# A minibinder for a Panacea domain protein, substitution by substitution

The target is an antitoxin SocA-like Panacea domain-containing protein from the FCB group.

Target sequence: MAYKALQIAQLLLSKAAERNQELMSNLKLQKMLYYEQGFHLAAFDTPLFDENIEAWMFGPVVPEVYEKYAKYDAKGIEPPTQIDIKLNEEETTLFNNVFDVYNQYSAVKLVEMTHSEPPWNSVSPGKGNIISQESMKKFFLTRLA

Starting binder: MTIEEKVKALWNKIFPDKPYDPDDPKAIDLKIDVIFIFTELGEDSSDGDFPFYKKLLAGYIRIILGVNYNDEEVDEVFEMVKEFYKEYAAN

Backbone model:
Amino acid sequence: MAYKALQIAQLLLSKAAERNQELMSNLKLQKMLYYEQGFHLAAFDTPLFDENIEAWMFGPVVPEVYEKYAKYDAKGIEPPTQIDIKLNEEETTLFNNVFDVYNQYSAVKLVEMTHSEPPWNSVSPGKGNIISQESMKKFFLTRLA
Amino acid sequence: MTIEEKVKALWNKIFPDKPYDPDDPKAIDLKIDVIFIFTELGEDSSDGDFPFYKKLLAGYIRIILGVNYNDEEVDEVFEMVKEFYKEYAAN
Repeated sequence: MAYKALQIAQLLLSKAAERNQELMSNLKLQKMLYYEQGFHLAAFDTPLFDENIEAWMFGPVVPEVYEKYAKYDAKGIEPPTQIDIKLNEEETTLFNNVFDVYNQYSAVKLVEMTHSEPPWNSVSPGKGNIISQESMKKFFLTRLA
Repeated sequence: MTIEEKVKALWNKIFPDKPYDPDDPKAIDLKIDVIFIFTELGEDSSDGDFPFYKKLLAGYIRIILGVNYNDEEVDEVFEMVKEFYKEYAAN
């Protein structure tokens, strides 16, 4: 069952706040959404969310989520007070493992990493230029070690 | 200066013959990328990965905005963005 990308974003924001770390920026949130989606596609052969990811100059972006949080500019996003969805057990295990691996990186490091990966670097950068789920699945299958 | 005023100043530098229009798709893109650069500058110290940040800005200007800037022109814009970041972070 696919979720809304904004619901997954809310989970990411909530989990980051639990870690007693600085609040997550919009830029980092977009990269985290990309990695969560990619590993979910590879592990389960279904998307975590159905919204498109686009190849922007600063890496993968889910435009609908970007726009929701644009008001925060470059500052950390306040986490939600309530989470409306619950991932199943397998989804939760993967989500948390992916979060723990990639949340340790800064937004700039994540941008650099996405630039070196085929899903982003095989698409011309620009709004509307979609990173396909098939290209993500293909790449992230190689990352499930 | 507000983010909008900073974006307008950068627009006037990049497009000296084209009035700033906040609804122009390229102006919207410029604002987004300024915000992204600010995010990166806020996460790194003053000697973060300077070549990478400049490379991103150069790619943005050349590919997204379609303006044929040389490296010196990119450097000038990057210095403006860094000064704007200092003001942004102070507020």

Binding has not been measured for any of these designs, and every structure and effect described here comes from a structure prediction model.

## Helix 3 and the middle of helix 2

The first step, I63V in the binder's helix 3, is predicted to be neutral. Valine is a carbon shorter than isoleucine but still rests against the target's M57, so the extra carbon seems dispensable. Only improvements are carried forward, and the starting binder remains the parent sequence, the best design so far, on which each step is made and judged.

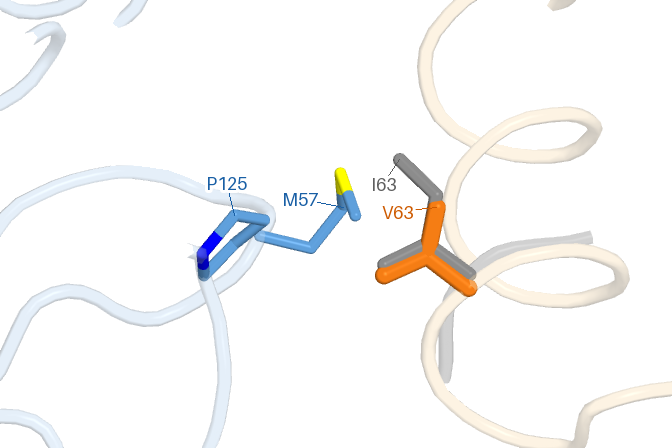
I63V beside target residues M57 and P125, with the old side chain in gray, the new one in orange and the target's residues in blue. Dashes in these pictures mark polar contacts in a single prediction; the text goes by what most predictions agree on, which may be fewer bonds.

F36S, in helix 2, leaves computed binding about the same. The phenylalanine lies among the target's L27, W56, F58 and Y66, while serine reaches only F58. Giving up so much hydrophobic packing would usually be costly, and the contacts do not explain why it is tolerated.

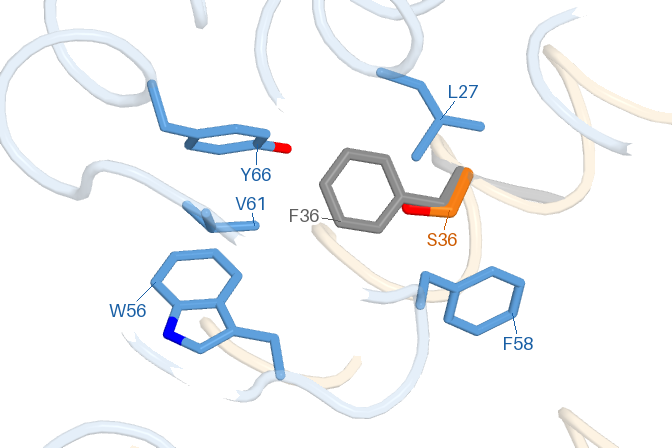
F36S among target residues L27, W56, F58, V61 and Y66.

With F38L, the design is a poorer predicted binder. The original ring only grazes the target's A74, and leucine makes no lasting contact. Its neighbors rearrange, though: binder I32 loses target W56, and binder I35 gives up target D73 and A74, which binder F36 picks up. F38 may help hold helix 2 in position.

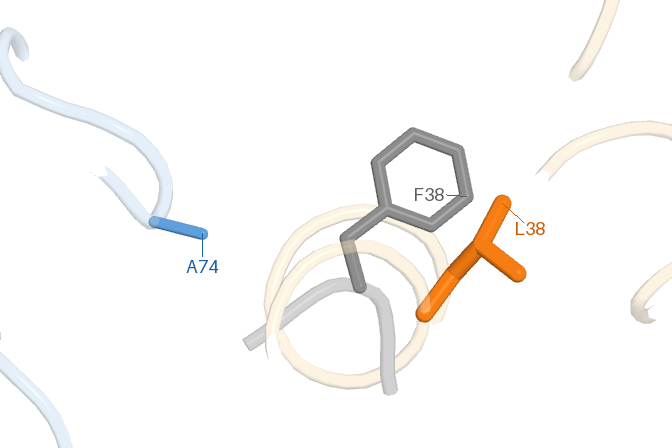
F38L near the target's A74.

D29Y+F36I brings a large predicted loss. In the parent sequence, D29 forms a salt bridge with the target's K127, and F36 sits among the target's aromatic residues. With the charge removed and the ring replaced by a branched side chain, the model cannot place the binder reliably. Either substitution, or both, could be responsible.

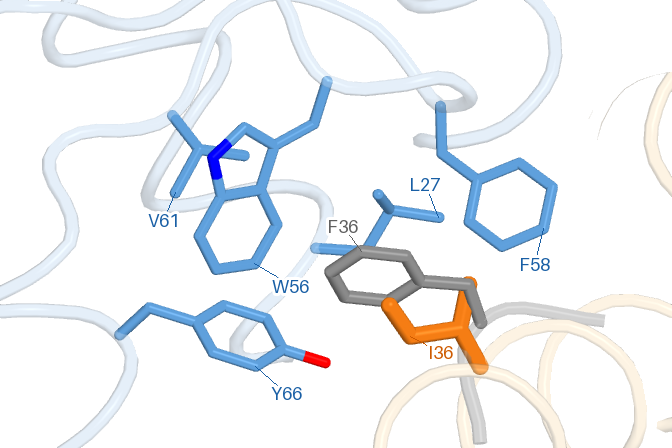
F36I with target residues L27, W56, F58, V61 and Y66.

## Around the target's A107 and V108

E43S, further along helix 2, is predicted to be deleterious. The glutamate touches the target's S106 and A107 and hydrogen bonds to the backbone of A107 and V108. Backbone NH groups at the start of a helix are good partners for a carboxylate, and serine is probably too short to stand in. The variant has no dependable binding pose.

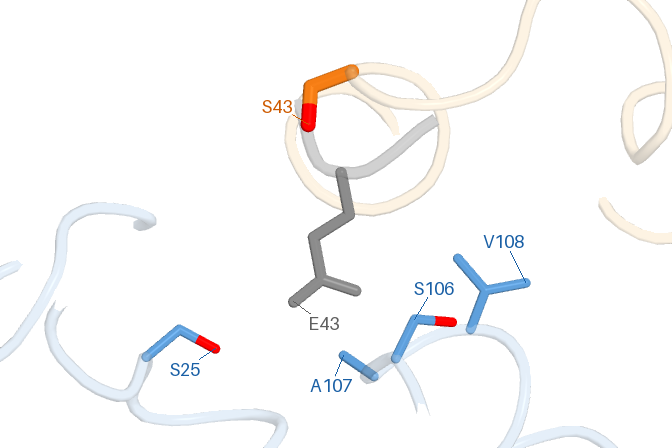
E43S near target residues S25, S106, A107 and V108.

Computed binding goes down with F52Y+Y88F, in helices 3 and 4. Binder F52 lies across the target's V108, V111 and E112. Tyrosine keeps E112 and adds a hydrogen bond to target H115, but leaves both valines. At binder position 88, phenylalanine still meets the target's A74 and K75 but lacks the hydroxyl to bond with the A74 backbone. Either sacrifice could outweigh the new hydrogen bond.

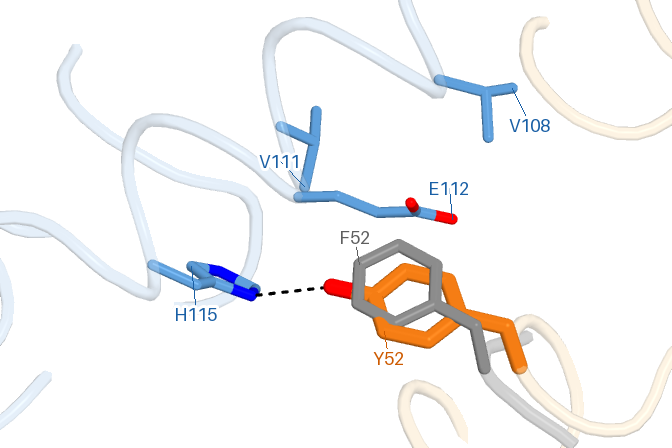
F52Y beside target residues V108, V111, E112 and H115.

E40K+Y88F is far less likely to bind, by the model, and yields no trustworthy pose. Binder E40 normally sits against the target's L27, F58 and V108, a greasy setting with little to offer lysine's positive charge. Because the Y88 hydroxyl disappears too, the loss cannot be assigned to lysine alone.

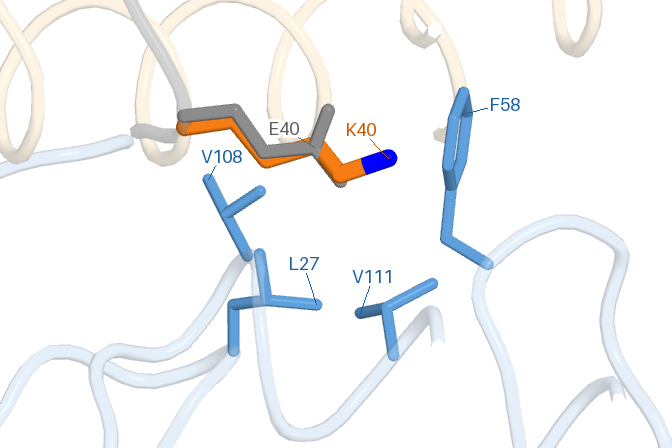
E40K among target residues L27, F58, V108 and V111.

E40L gives a large predicted gain. Leucine keeps the contacts with the target's L27, F58 and V108 and adds A107, although binder F52 slips off V108. Burying a charged group means stripping away its water, and these nonpolar side chains offer no compensation. Leucine probably fills the same space without that penalty. The E40L variant becomes the parent sequence.

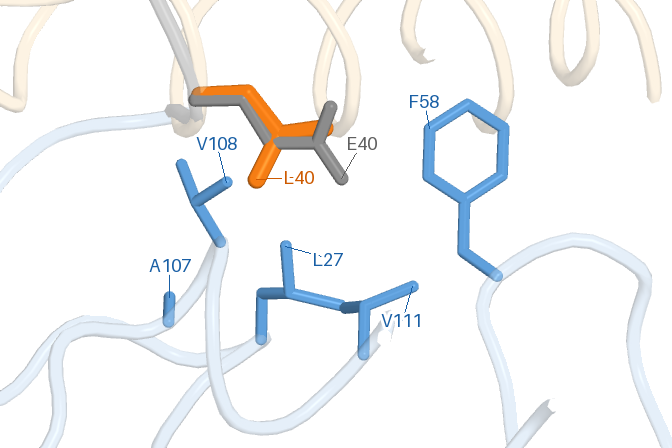
E40L among target residues L27, F58, A107, V108 and V111.

## Along the target's Y66, D73 and A74

I35W+E43F, both in helix 2, makes a poorer predicted binder than the new parent sequence. Tryptophan touches the target's D73 and A74, just as isoleucine does. Phenylalanine cannot make glutamate's hydrogen bonds and turns toward the target's S25 and K75. Binder D44 picks up a bond to the target's V108 backbone, while binder Y88 loses its bond to target A74. The effects of the two substitutions cannot be separated.

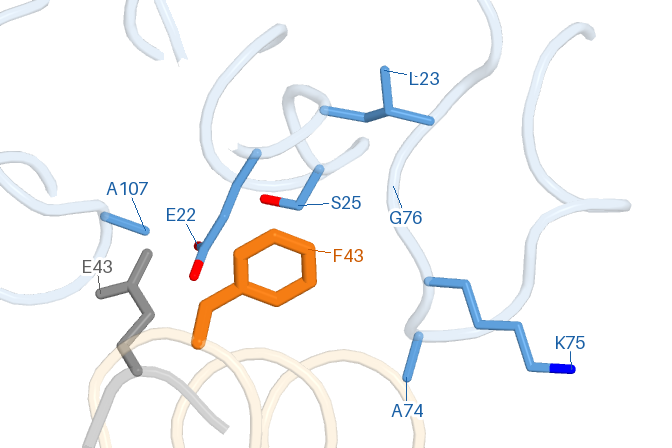
E43F with nearby target residues, including S25, K75 and A107.

F38D is predicted to be strongly deleterious. Aspartate, like phenylalanine, only brushes the target's A74, yet binder I35 loses A74 and binder E43 loses its hold on target S106 and V108. Both leucine and aspartate at position 38 thus disturb other residues' contacts, which suggests that the large ring supports the binder's own structure.

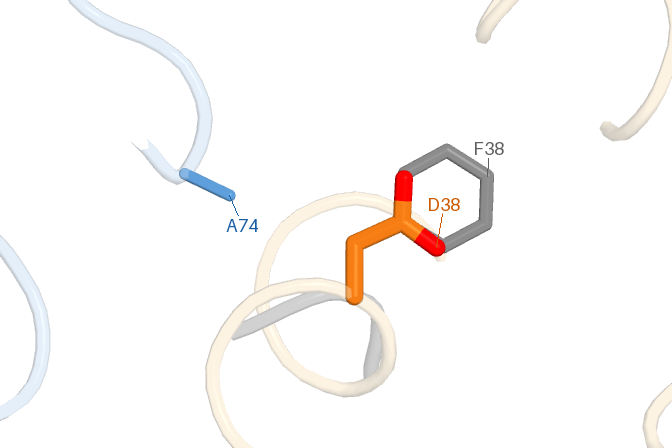
F38D near the target's A74.

Computed binding falls sharply with I32Y+Y88N. Binder I32 nestles against the target's W56 and Y66, whereas tyrosine keeps only Y66, adding a backbone hydrogen bond to it. The short asparagine at binder position 88 gives up both the packing against target A74 and K75 and the bond to A74. A new salt bridge between binder D33 and target K127 apparently cannot offset the combined losses.

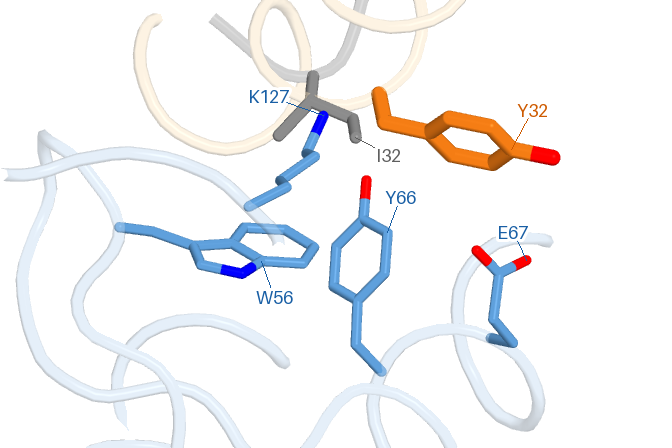
I32Y beside target residues W56, Y66, E67 and K127.

I35T makes no appreciable difference to predicted binding. Threonine is smaller and more polar than isoleucine but similarly branched, and it keeps the contacts with the target's D73 and A74. This partly polar spot does not seem to need a fully hydrophobic partner. The parent sequence still carries only E40L.

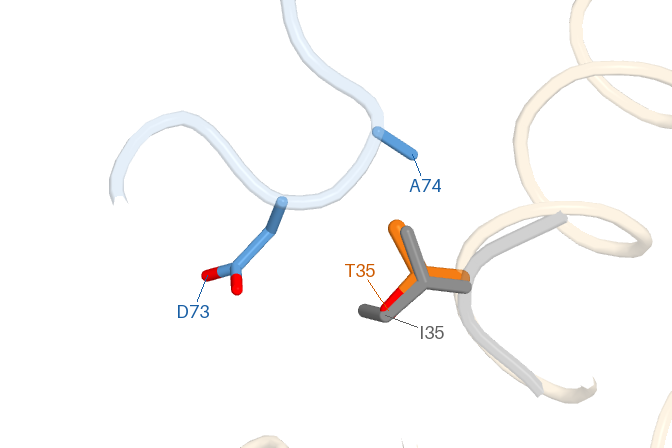
I35T beside the target's D73 and A74.

## The target's M57, F58 and nearby helix

D47E+Y60L, both in helix 3, is predicted to be beneficial. Neither acid at binder position 47 has a persistent target contact, and leucine at 60 only skims the target's M57, against which tyrosine rests. Elsewhere, binder F52 regains target V108, while binder E43 loses its hydrogen bond to that residue. These contacts do not clearly explain the gain. Both new residues favor helices more than the old ones, so a steadier helix 3 is one possibility. The pair joins E40L in the parent sequence.

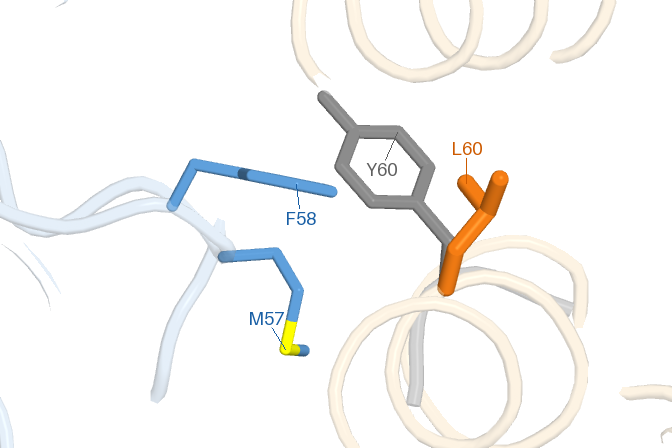
Y60L near the target's M57 and F58.

E43F+F52M produces a large predicted loss. Phenylalanine stays against the target's A107 but cannot hydrogen bond to its backbone. Methionine reaches the same target residues as binder F52, namely V108, V111 and E112, with a flexible chain in place of a rigid ring. The missing bond fits the other results at position 43, though methionine may contribute.

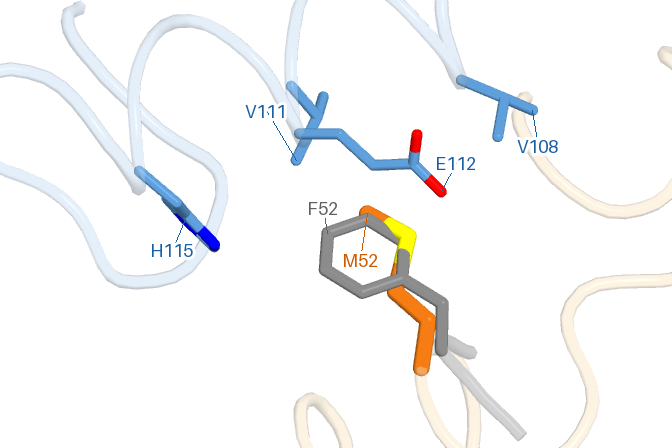
F52M beside target residues V108, V111, E112 and H115.

With L40M+L56Y, the design is less likely to bind, by the model. Methionine keeps the target's L27, F58 and V108 but loses A107. Tyrosine retains the contacts of binder L56 with target F58 and V111 and extends to H115, while binder F52 loses V111. A looser fit at position 40 and crowding at 56 are both plausible causes.

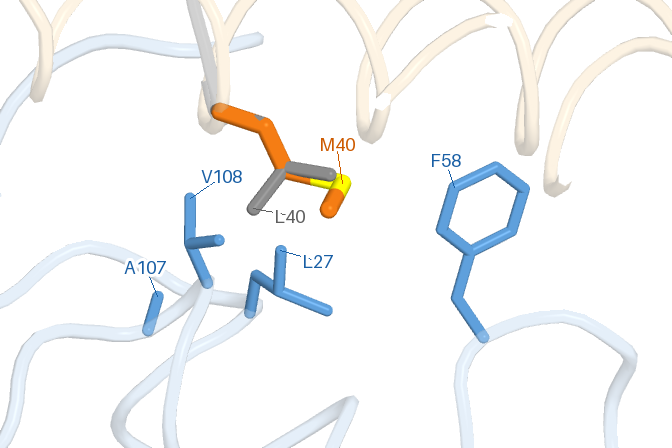
L40M among target residues L27, F58, A107 and V108.

E43W+I64S is a much poorer predicted binder. Tryptophan trades the hydrogen bond to the target's A107 for glancing contacts with its E22, L23 and S25. In helix 3, serine loses isoleucine's contact with target M57, and binder L56 and I63 let go of target V111 and P125, respectively. Both helices lose contacts, so neither substitution can be singled out.

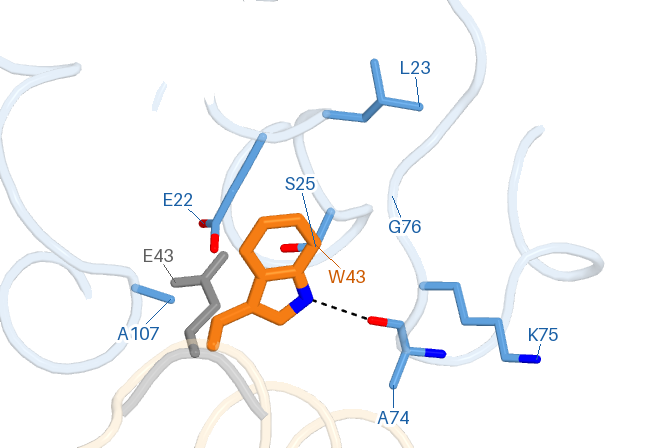
E43W with nearby target residues, including E22, L23, S25 and A107.

L60V is predicted to be neutral. Valine settles against the target's M57, which leucine hardly reaches. Tyrosine at this position also touches M57, so that contact by itself seems to count for little. The parent sequence keeps leucine.

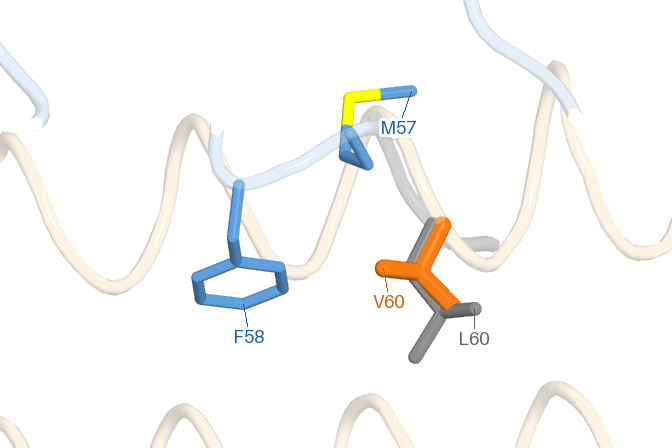
L60V near the target's M57 and F58.

Computed binding holds steady with G59D+I63K. Aspartate makes fuller contact with the target's M57 than glycine does, and lysine keeps M57 but loses target P125. The salt bridge from binder D29 to target K127 also disappears, as does the contact of binder L56 with target V111. This part of helix 3 may be exposed enough for the new charges to stay in water. Neither substitution is kept.

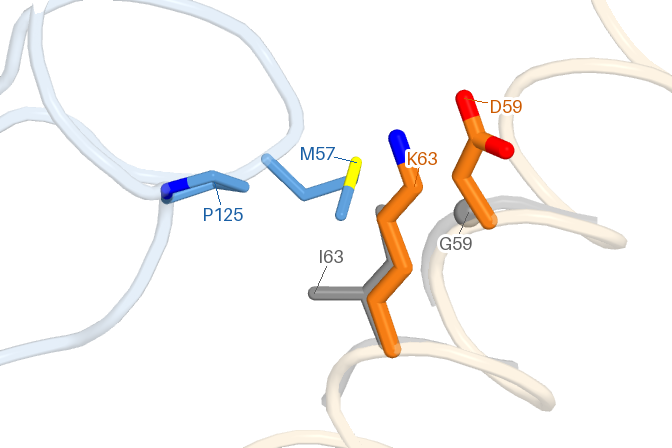
G59D+I63K beside the target's M57 and P125.

D33L+L40M is far less likely to bind, by the model. Leucine at binder position 33 touches the target's F58 as aspartate does, but methionine at 40 loses both F58 and A107. Binder I37 also leaves F58 and binder F36 leaves target W56, although binder I32 gains F58. The pair seems to unsettle the packing of helix 2. Both designs containing L40M fare worse, but neither tests it alone.

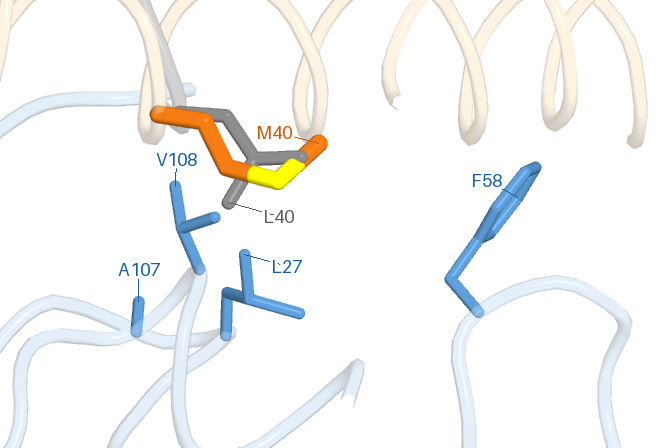
L40M with target residues L27, F58, A107 and V108.

## The whole interface

The best design in the series carries E40L+D47E+Y60L. It is a far better predicted binder than the starting sequence, and the model is confident in its interface.

Final binder: MTIEEKVKALWNKIFPDKPYDPDDPKAIDLKIDVIFIFTLLGEDSSEGDFPFYKKLLAGLIRIILGVNYNDEEVDEVFEMVKEFYKEYAAN

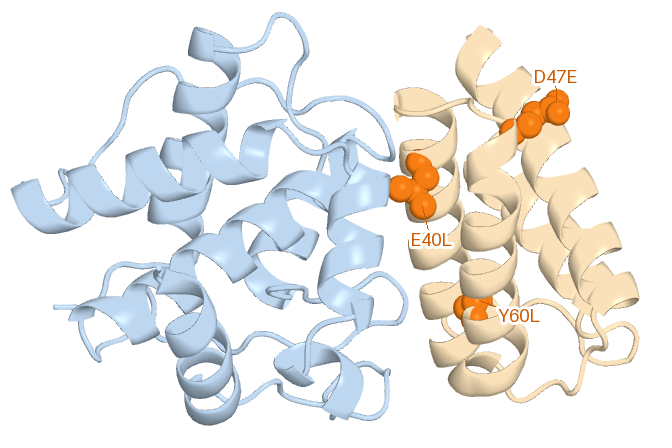
The final complex, with the target in pale blue, the binder in pale orange and the side chains of E40L, D47E and Y60L as orange spheres.

The predictions favor a binder that covers the target's L27, F58, A107 and V108 with nonpolar side chains. The clearest preference is for leucine at binder position 40, where it does much better than glutamate, and designs containing lysine or methionine there lose ground. Beside this patch, they favor glutamate at 43, hydrogen bonded to the target's backbone. Every design that puts serine or an aromatic ring there fares worse. Phenylalanine is preferred at 38, although it scarcely meets the target.

Paired substitutions give less direct support for keeping the binder's I32, F52, L56 and I64 as hydrophobic contacts, Y88 for its ring and hydroxyl, and the aspartates at 29 and 33. They also favor E47 together with L60, where valine serves about as well. There is more freedom at binder positions 35, 59 and 63, and even F36 can give way to serine. The changes to avoid, by the model, are burying a charge at 40, removing the carboxylate at 43 and replacing the ring at 38.